The target is 2-succinyl-6-hydroxy-2,4-cyclohexadiene-1-carboxylate synthase from Ilumatobacter fluminis.

Target sequence: MRRIAFLHGFTQTHHHWHHVAHAVAERVGDSTLVLPDLPGHGLSAADERDIDRTAAALATSIGPATYVGYSMGGRIALHTALLDGSPVERLVLIGATPGIADEAEREERRRLDDERADHIERVGVDAFLDEWLAAPLFATLPPDPDGLLHRRRNTAAGLAHSLRTAGTGVQRSRWGELERITVPVLVIAGALDTKFTVIGLRMTEALPNATFVSIDGAGHAAHSEHPGAVADTIATWLP

Starting minibinder: MKEKYDEYEKRMEKKFDKLDKKLEKARKNSSGFIFSYIYDHEQNTPTATISVGENGKDEKDLKKVVKKIKKLLKKI

Predicted structure:
Amino acid sequence: MRRIAFLHGFTQTHHHWHHVAHAVAERVGDSTLVLPDLPGHGLSAADERDIDRTAAALATSIGPATYVGYSMGGRIALHTALLDGSPVERLVLIGATPGIADEAEREERRRLDDERADHIERVGVDAFLDEWLAAPLFATLPPDPDGLLHRRRNTAAGLAHSLRTAGTGVQRSRWGELERITVPVLVIAGALDTKFTVIGLRMTEALPNATFVSIDGAGHAAHSEHPGAVADTIATWLP
Amino acid sequence: MKEKYDEYEKRMEKKFDKLDKKLEKARKNSSGFIFSYIYDHEQNTPTATISVGENGKDEKDLKKVVKKIKKLLKKI
């Protein structure tokens, strides 16, 4: 019996993985699905662990599995795969980056994420989500009332803390360590997500055992925009 | 497949406020925890785990919450 863990992105919860996770399980059969609410999110809103401590906690609590991560969840899954004695058997990365290699760019991103965290606490989750989901990054994300409901159940304090402790500008770059990930890796990007297609292709070149797949018609949140195609891609890739 | 998933999602949404309310007290009185939804596809059985923070001082209260959550998930 295989375990498959699904790690959500910023402002999401485990609910955003239900469609893909169950579709994968139906295709690959006998499996255990593990869907955490990551620190600062959902039912884990009070958890303040940073990206390294989150990776360690997931490695212990989930153990040997395929780890699937979207965006923030992809960065956490990658950190988990890089742990000494890592339990990651296979890795799937969707719209994810190993971090920002340039220190000046990384510090600017940290500053911007700190400002965003302060903003969330000033305006509240509902107003912030309206702004967040209107950004160009999500231009192709279709209306999803149920998904929005679950995003709105997040807390301002939790989301703000997540940016301050696990944001892309806060973590170190892991680009130089990708060669150490010898397990099979599936890198997925939406075809319309130019930035993460470029990042994904670069990761695929640096990873010793990787496959890159582009999802036609999808933007950044490919698992939400084209859940069937993402589930098919994962299920076909799994042994 | 999609119908099974949609039914489950709808039931989870109906129970979310109860789950959140049951965890509210634990969140106030703990150093943090990571909640994980777990589904055993072969057994068609939902359950949950909670991973406690570094000091573990809230373990007794969290065990009670986990038990209540497992009961709630079985009613779904």

All structures and binding effects here are computed rather than measured, and may be mistaken.

Take Glu9Ile/Leu19Ser/His41Gln first. The predicted call is no real change in binding, so the start remains the working design. On the binder's first helix, Ile9 trades a hydrogen bond to target His18 for contact with His150, while Ser19 lets go of target Leu43. In a loop, Gln41 keeps the backbone bond to target Ser31, which needs no particular side chain.

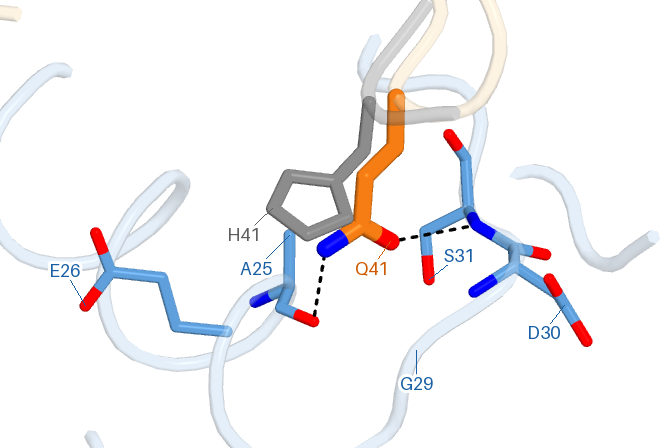
His41Gln, with the old side chain gray, the new one orange, and target Ala25, Glu26, Gly29, Asp30 and Ser31 blue. The close-ups each come from a single predicted structure, whose polar contacts are dashed; a bond that most other predictions lack is treated as absent in the text.

Relative to the working design, Leu23Ile/Phe33Met is predicted to bind worse. Helix residue 23 still touches target Leu43, and strand residue 33 keeps its backbone bond to target Asp47. Binder Arg27 loses target Ala46, but the contacts offer no clear explanation.

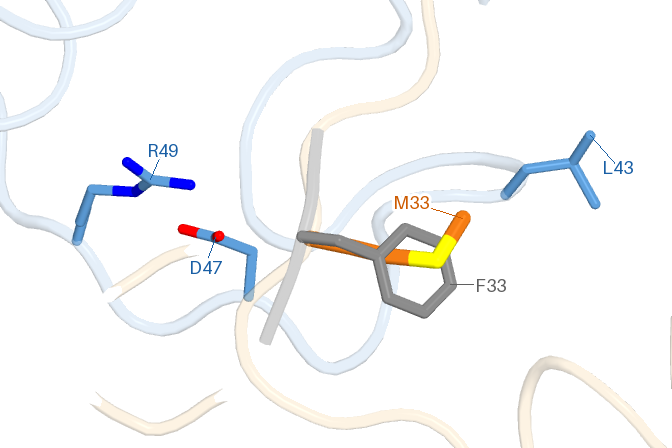
Phe33Met beside target Leu43, Asp47 and Arg49.

So, Tyr5Leu/Phe35Asn/Ser51Gln versus the working design: the variant is expected to bind far more weakly. It has no reliable placement, leaving only the old contacts to reason from. Binder Tyr5 lies against target His18, His19 and His22, Phe35 against His14 and Leu43, and Ser51 bonds to Arg49. Losing aromatic surface may be the cost.

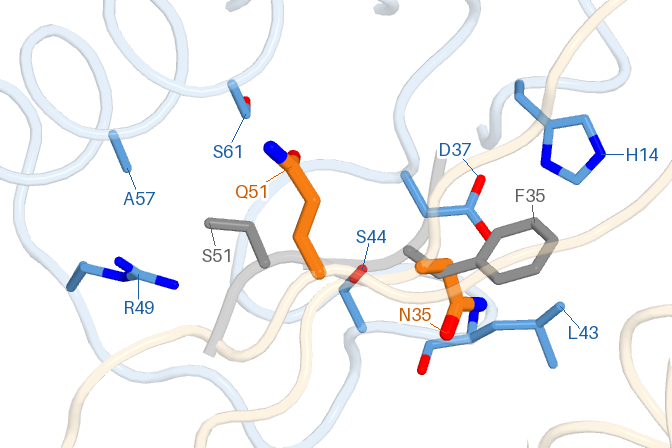
Phe35Asn/Ser51Gln laid onto the earlier pose, near target His14, Leu43 and Arg49.

Phe35Tyr/Tyr39Trp leaves a far weaker predicted binder, again without a trustworthy pose. Both positions lie on the binder's first strand, whose backbone pairs with target Asp37 and Leu33 in the working design. Larger rings might crowd that pairing, though neither swap is tested alone.

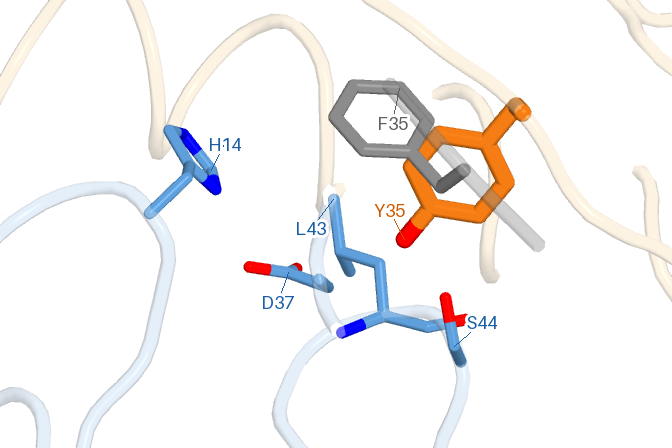
Phe35Tyr laid onto the earlier pose, near target His14, Asp37, Leu43 and Ser44.

Judged against the working design, Met12Phe/His41Thr/Glu42Lys has a firmer modelled hold, and its swaps carry forward. Phe12 rests against target His14, which methionine only grazes. Thr41 keeps the backbone bond to target Ser31 and adds contact with Leu33. Lys42 replaces a negative charge beside target Asp30, plausibly relieving repulsion.

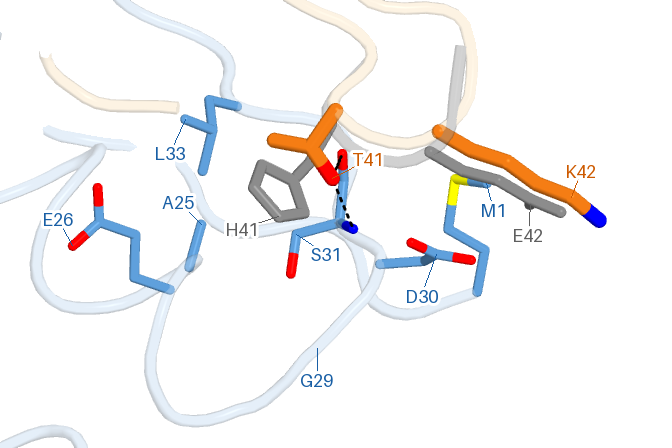
His41Thr/Glu42Lys beside target Met1, Asp30, Ser31 and Leu33.

Consider Lys2Val/Tyr39Leu. The predicted call is about the same binding, so the working design stands. Val2 gives up a backbone bond to target Glu26, while Leu39 stays paired with target Leu33 and leans against it. Position 39 apparently does not require a ring.

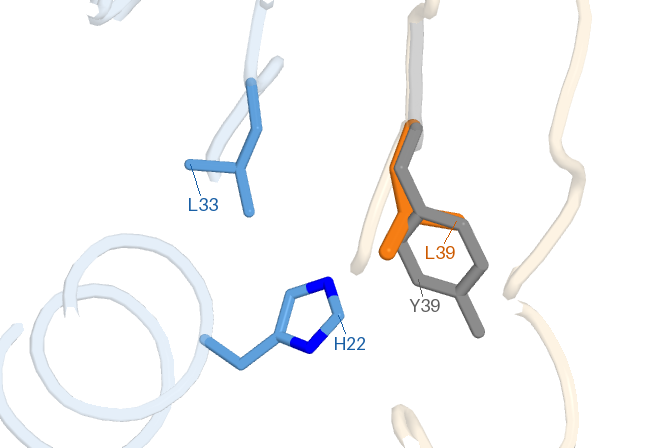
Tyr39Leu beside target His22 and Leu33.

Compared with the working design, Gly32Leu/Phe33Pro/Tyr37Trp is expected to bind worse. Leu32 reaches target Ala46 and Trp37 hydrogen-bonds to target His14, but binder Phe12 loses that histidine. Position 33 also loses its backbone bond to target Asp47, perhaps because proline restricts the backbone and has no amide hydrogen.

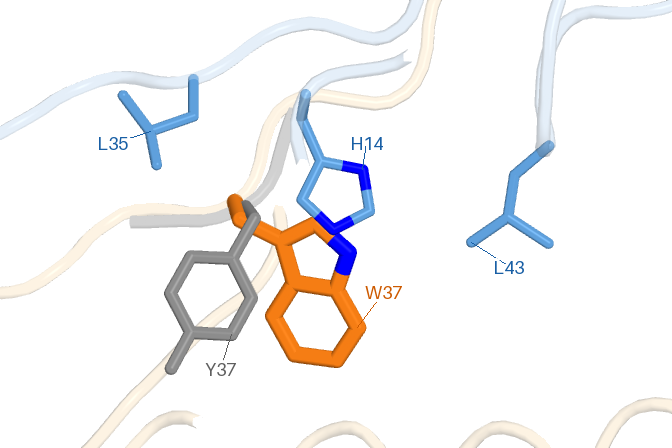
Tyr37Trp beside target His14, Leu35 and Leu43.

Now Tyr8Lys/Glu9Tyr versus the working design: the variant is predicted to bind more tightly, and takes its place. Helix position 8 makes no lasting contact before or after. Where Glu9 only brushes target His15, Tyr9 hydrogen-bonds to His14 and His15 and lies against both, as well as His18. A ring bearing a hydroxyl plausibly suits these flat, polar side chains.

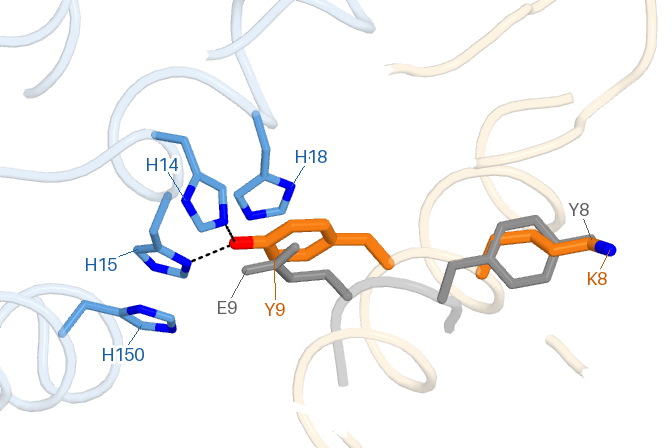
Tyr8Lys/Glu9Tyr with target His14, His15, His18 and His150.

Phe12Tyr/Glu13Met/Ile38Val makes for a weaker binder in the prediction. Tyr12 and Val38 keep their respective target partners, His14 and Val34. Met13 touches target His150 but loses glutamate's hydrogen bonds to His15 and His150. That may matter, although the added hydroxyl or the smaller valine could also contribute.

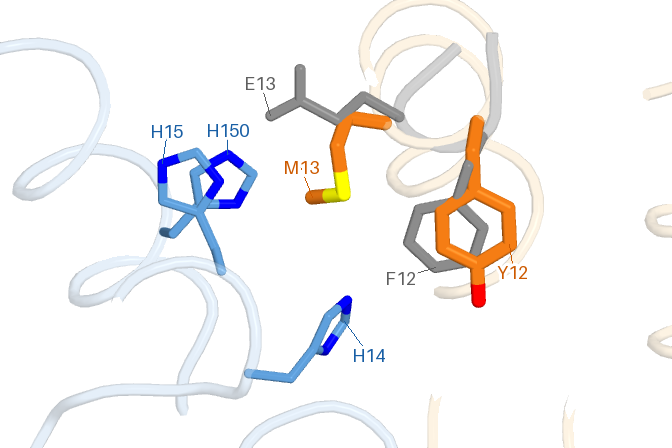
Phe12Tyr/Glu13Met beside target His14, His15 and His150.

Set against the working design, Met1Ser/Tyr9Val/Tyr39Gln has a far looser predicted hold. Ser1 gives up only glancing contacts, and Gln39 stays paired with target Leu33. Val9 loses all of tyrosine's interactions with the target histidines, making this short side chain the likeliest cause.

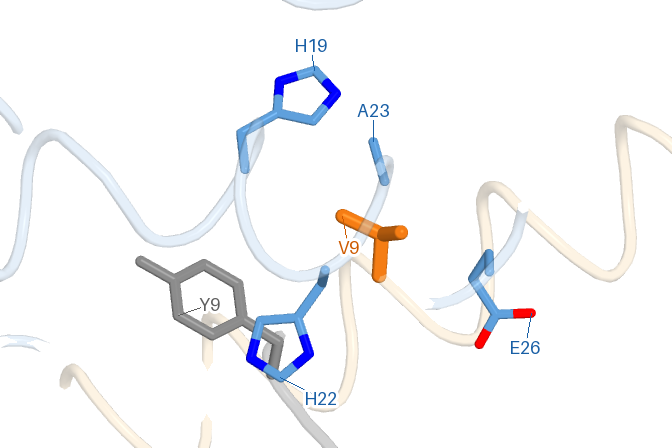
Tyr9Val, with the old binder laid onto the new pose, and target His19, His22, Ala23 and Glu26.

Turn to Gly32Asp/Ser36Pro. The predicted call is greatly reduced binding. Loop residue Asp32 meets target Ala46, but proline at binder position 36 keeps little of serine's contact with target Pro36. Proline fits poorly in the middle of a strand and may distort this one.

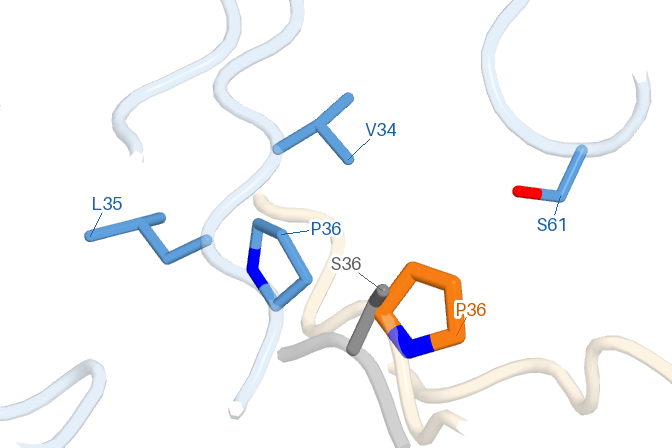
Ser36Pro opposite target Val34, Leu35, Pro36 and Ser61.

Relative to the working design, Phe16Met/Arg27Lys/Tyr37Ile is predicted to bind better, and is adopted. Helix residue 16 moves from target Leu43 and Arg153 to His18 and Leu35. Lys27 trades a hydrogen bond to target Leu43 for packing against it, and Ile37 also reaches Leu43 while staying paired with Leu35.

The slimmer side chains may let the helix resettle: binder Lys8 now forms a salt bridge with target Glu26, and Tyr9 meets target His19 and His22. Binder Tyr5 leaves target His18, as it does in the preceding three variants, so that loss alone says little about the outcome.

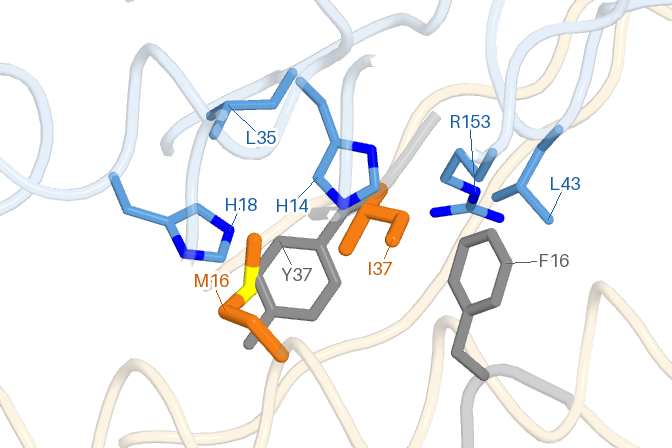
Phe16Met/Tyr37Ile among target His14, His18, Leu35, Leu43 and Arg153.

So, Ile34Arg/Ser36Leu/Lys70Glu versus the working design: the variant's computed binding is far weaker. Strand residue Ile34 nestles against target Pro39, Asp47 and Arg49. Arginine gains a salt bridge to Asp47, but loses Pro39 and brings positive charge close to Arg49. Leu36 broadens its contacts, and position 70, on the second helix, stays out of the interface. Lost packing and repulsion may outweigh the gains.

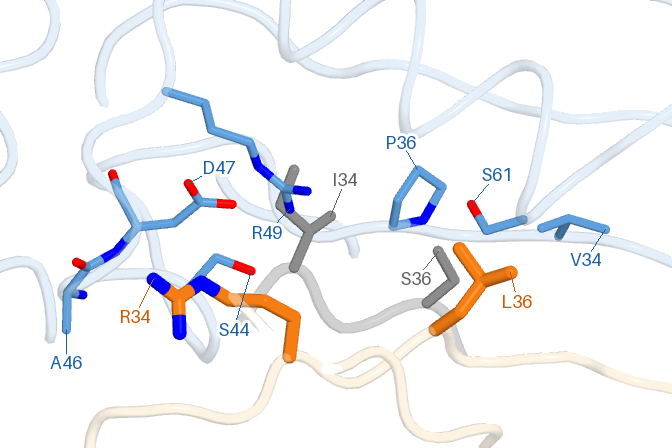
Ile34Arg/Ser36Leu near target Val34, Pro36, Asp47 and Arg49.

Arg11Leu/Ala26Ile/Ile38Met leaves an about equally good predicted binder, and is not kept. Helix positions 11 and 26 do not engage the target in either form. Met38 lies against target Val34 as isoleucine does, suggesting that either hydrophobic side chain serves.

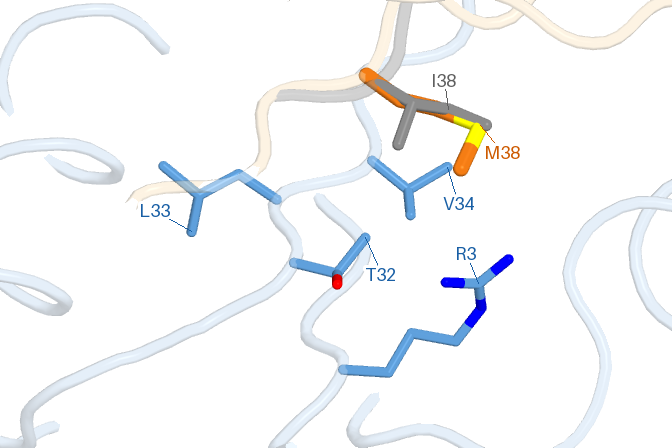
Ile38Met beside target Arg3, Thr32, Leu33 and Val34.

Judged against the working design, Ser31Pro/Ile34Arg has a much looser expected hold. Loop residue Pro31 retains only a trace of serine's contact with target Ala46. Arg34 again loses isoleucine's packing and sits near target Arg49, this time with no salt bridge to compensate.

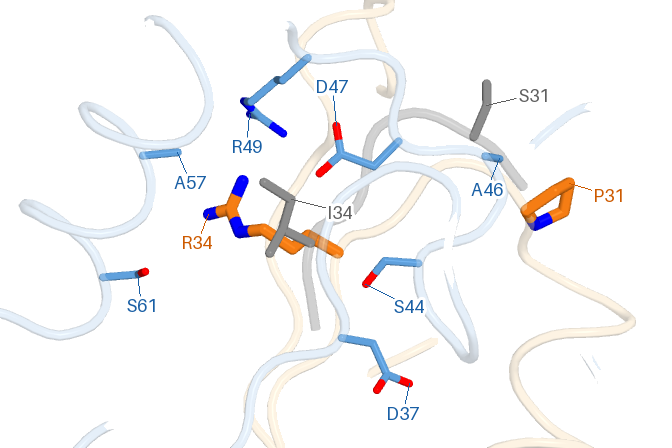
Ser31Pro/Ile34Arg near target Ala46, Asp47 and Arg49.

Look at Met1Asp/Gly32His/Ile37His. The predicted call is little change in binding, and the working design stays. Asp1 remains free of the target and His32 only skims it. His37 preserves isoleucine's contacts and hydrogen-bonds to target His14, but binder Asp20 loses its own bond to that residue, so the changes may cancel.

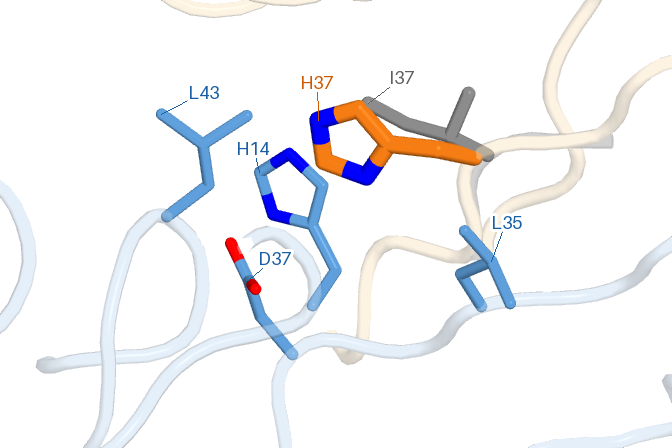
Ile37His beside target His14, Leu35, Asp37 and Leu43.

Compared with the working design, Glu13Leu/Ile34Arg is predicted to bind far worse. Leu13 gains packing against target His18, while Arg34 touches target Ala57 and again approaches Arg49. Ile34Arg is never tested alone, but every variant carrying it drops sharply and loses binder Phe33's backbone bond to target Asp47, which points to the arginine.

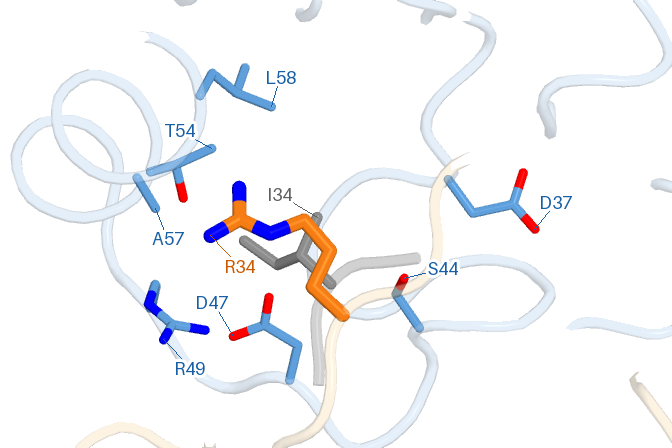
Ile34Arg near target Asp47, Arg49 and Ala57.

The best design overall carries Tyr8Lys/Glu9Tyr/Met12Phe/Phe16Met/Arg27Lys/Tyr37Ile/His41Thr/Glu42Lys and is predicted to bind far better than the start.

Final sequence: MKEKYDEKYKRFEKKMDKLDKKLEKAKKNSSGFIFSIIYDTKQNTPTATISVGENGKDEKDLKKVVKKIKKLLKKI

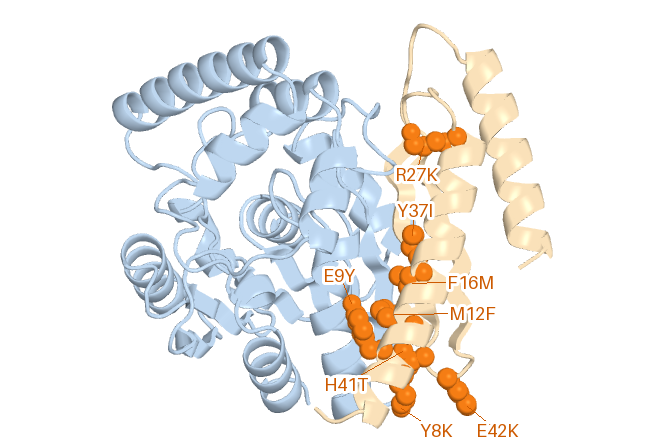
The final complex, with the target pale blue, the binder pale orange and the side chains that differ from the start as orange spheres.

The predictions favor a binder strand whose backbone at positions 35, 37 and 39 pairs with target Asp37, Leu35 and Leu33, extended by Thr41 against target Ser31. Along it they favor hydrophobic side chains: Ile34 by target Pro39, Phe35 by Leu43, and isoleucine or methionine at 38 by Val34. Position 37 accepts isoleucine or histidine, and 39 tyrosine or leucine.

On the binder's helix, they favor aromatic Tyr9 and Phe12 against the target histidines around His18 and His22, with flexible Met16 reaching target Leu35. Binder lysines at 8 and 42 complement target Glu26 and Asp30. These swaps arrive in groups, so their individual worth is inferred.

The predictions argue against proline at strand positions 33 and 36, positive charge at 34 beside target Arg49, a small side chain at 9 and, more tentatively, polar replacements for Phe35.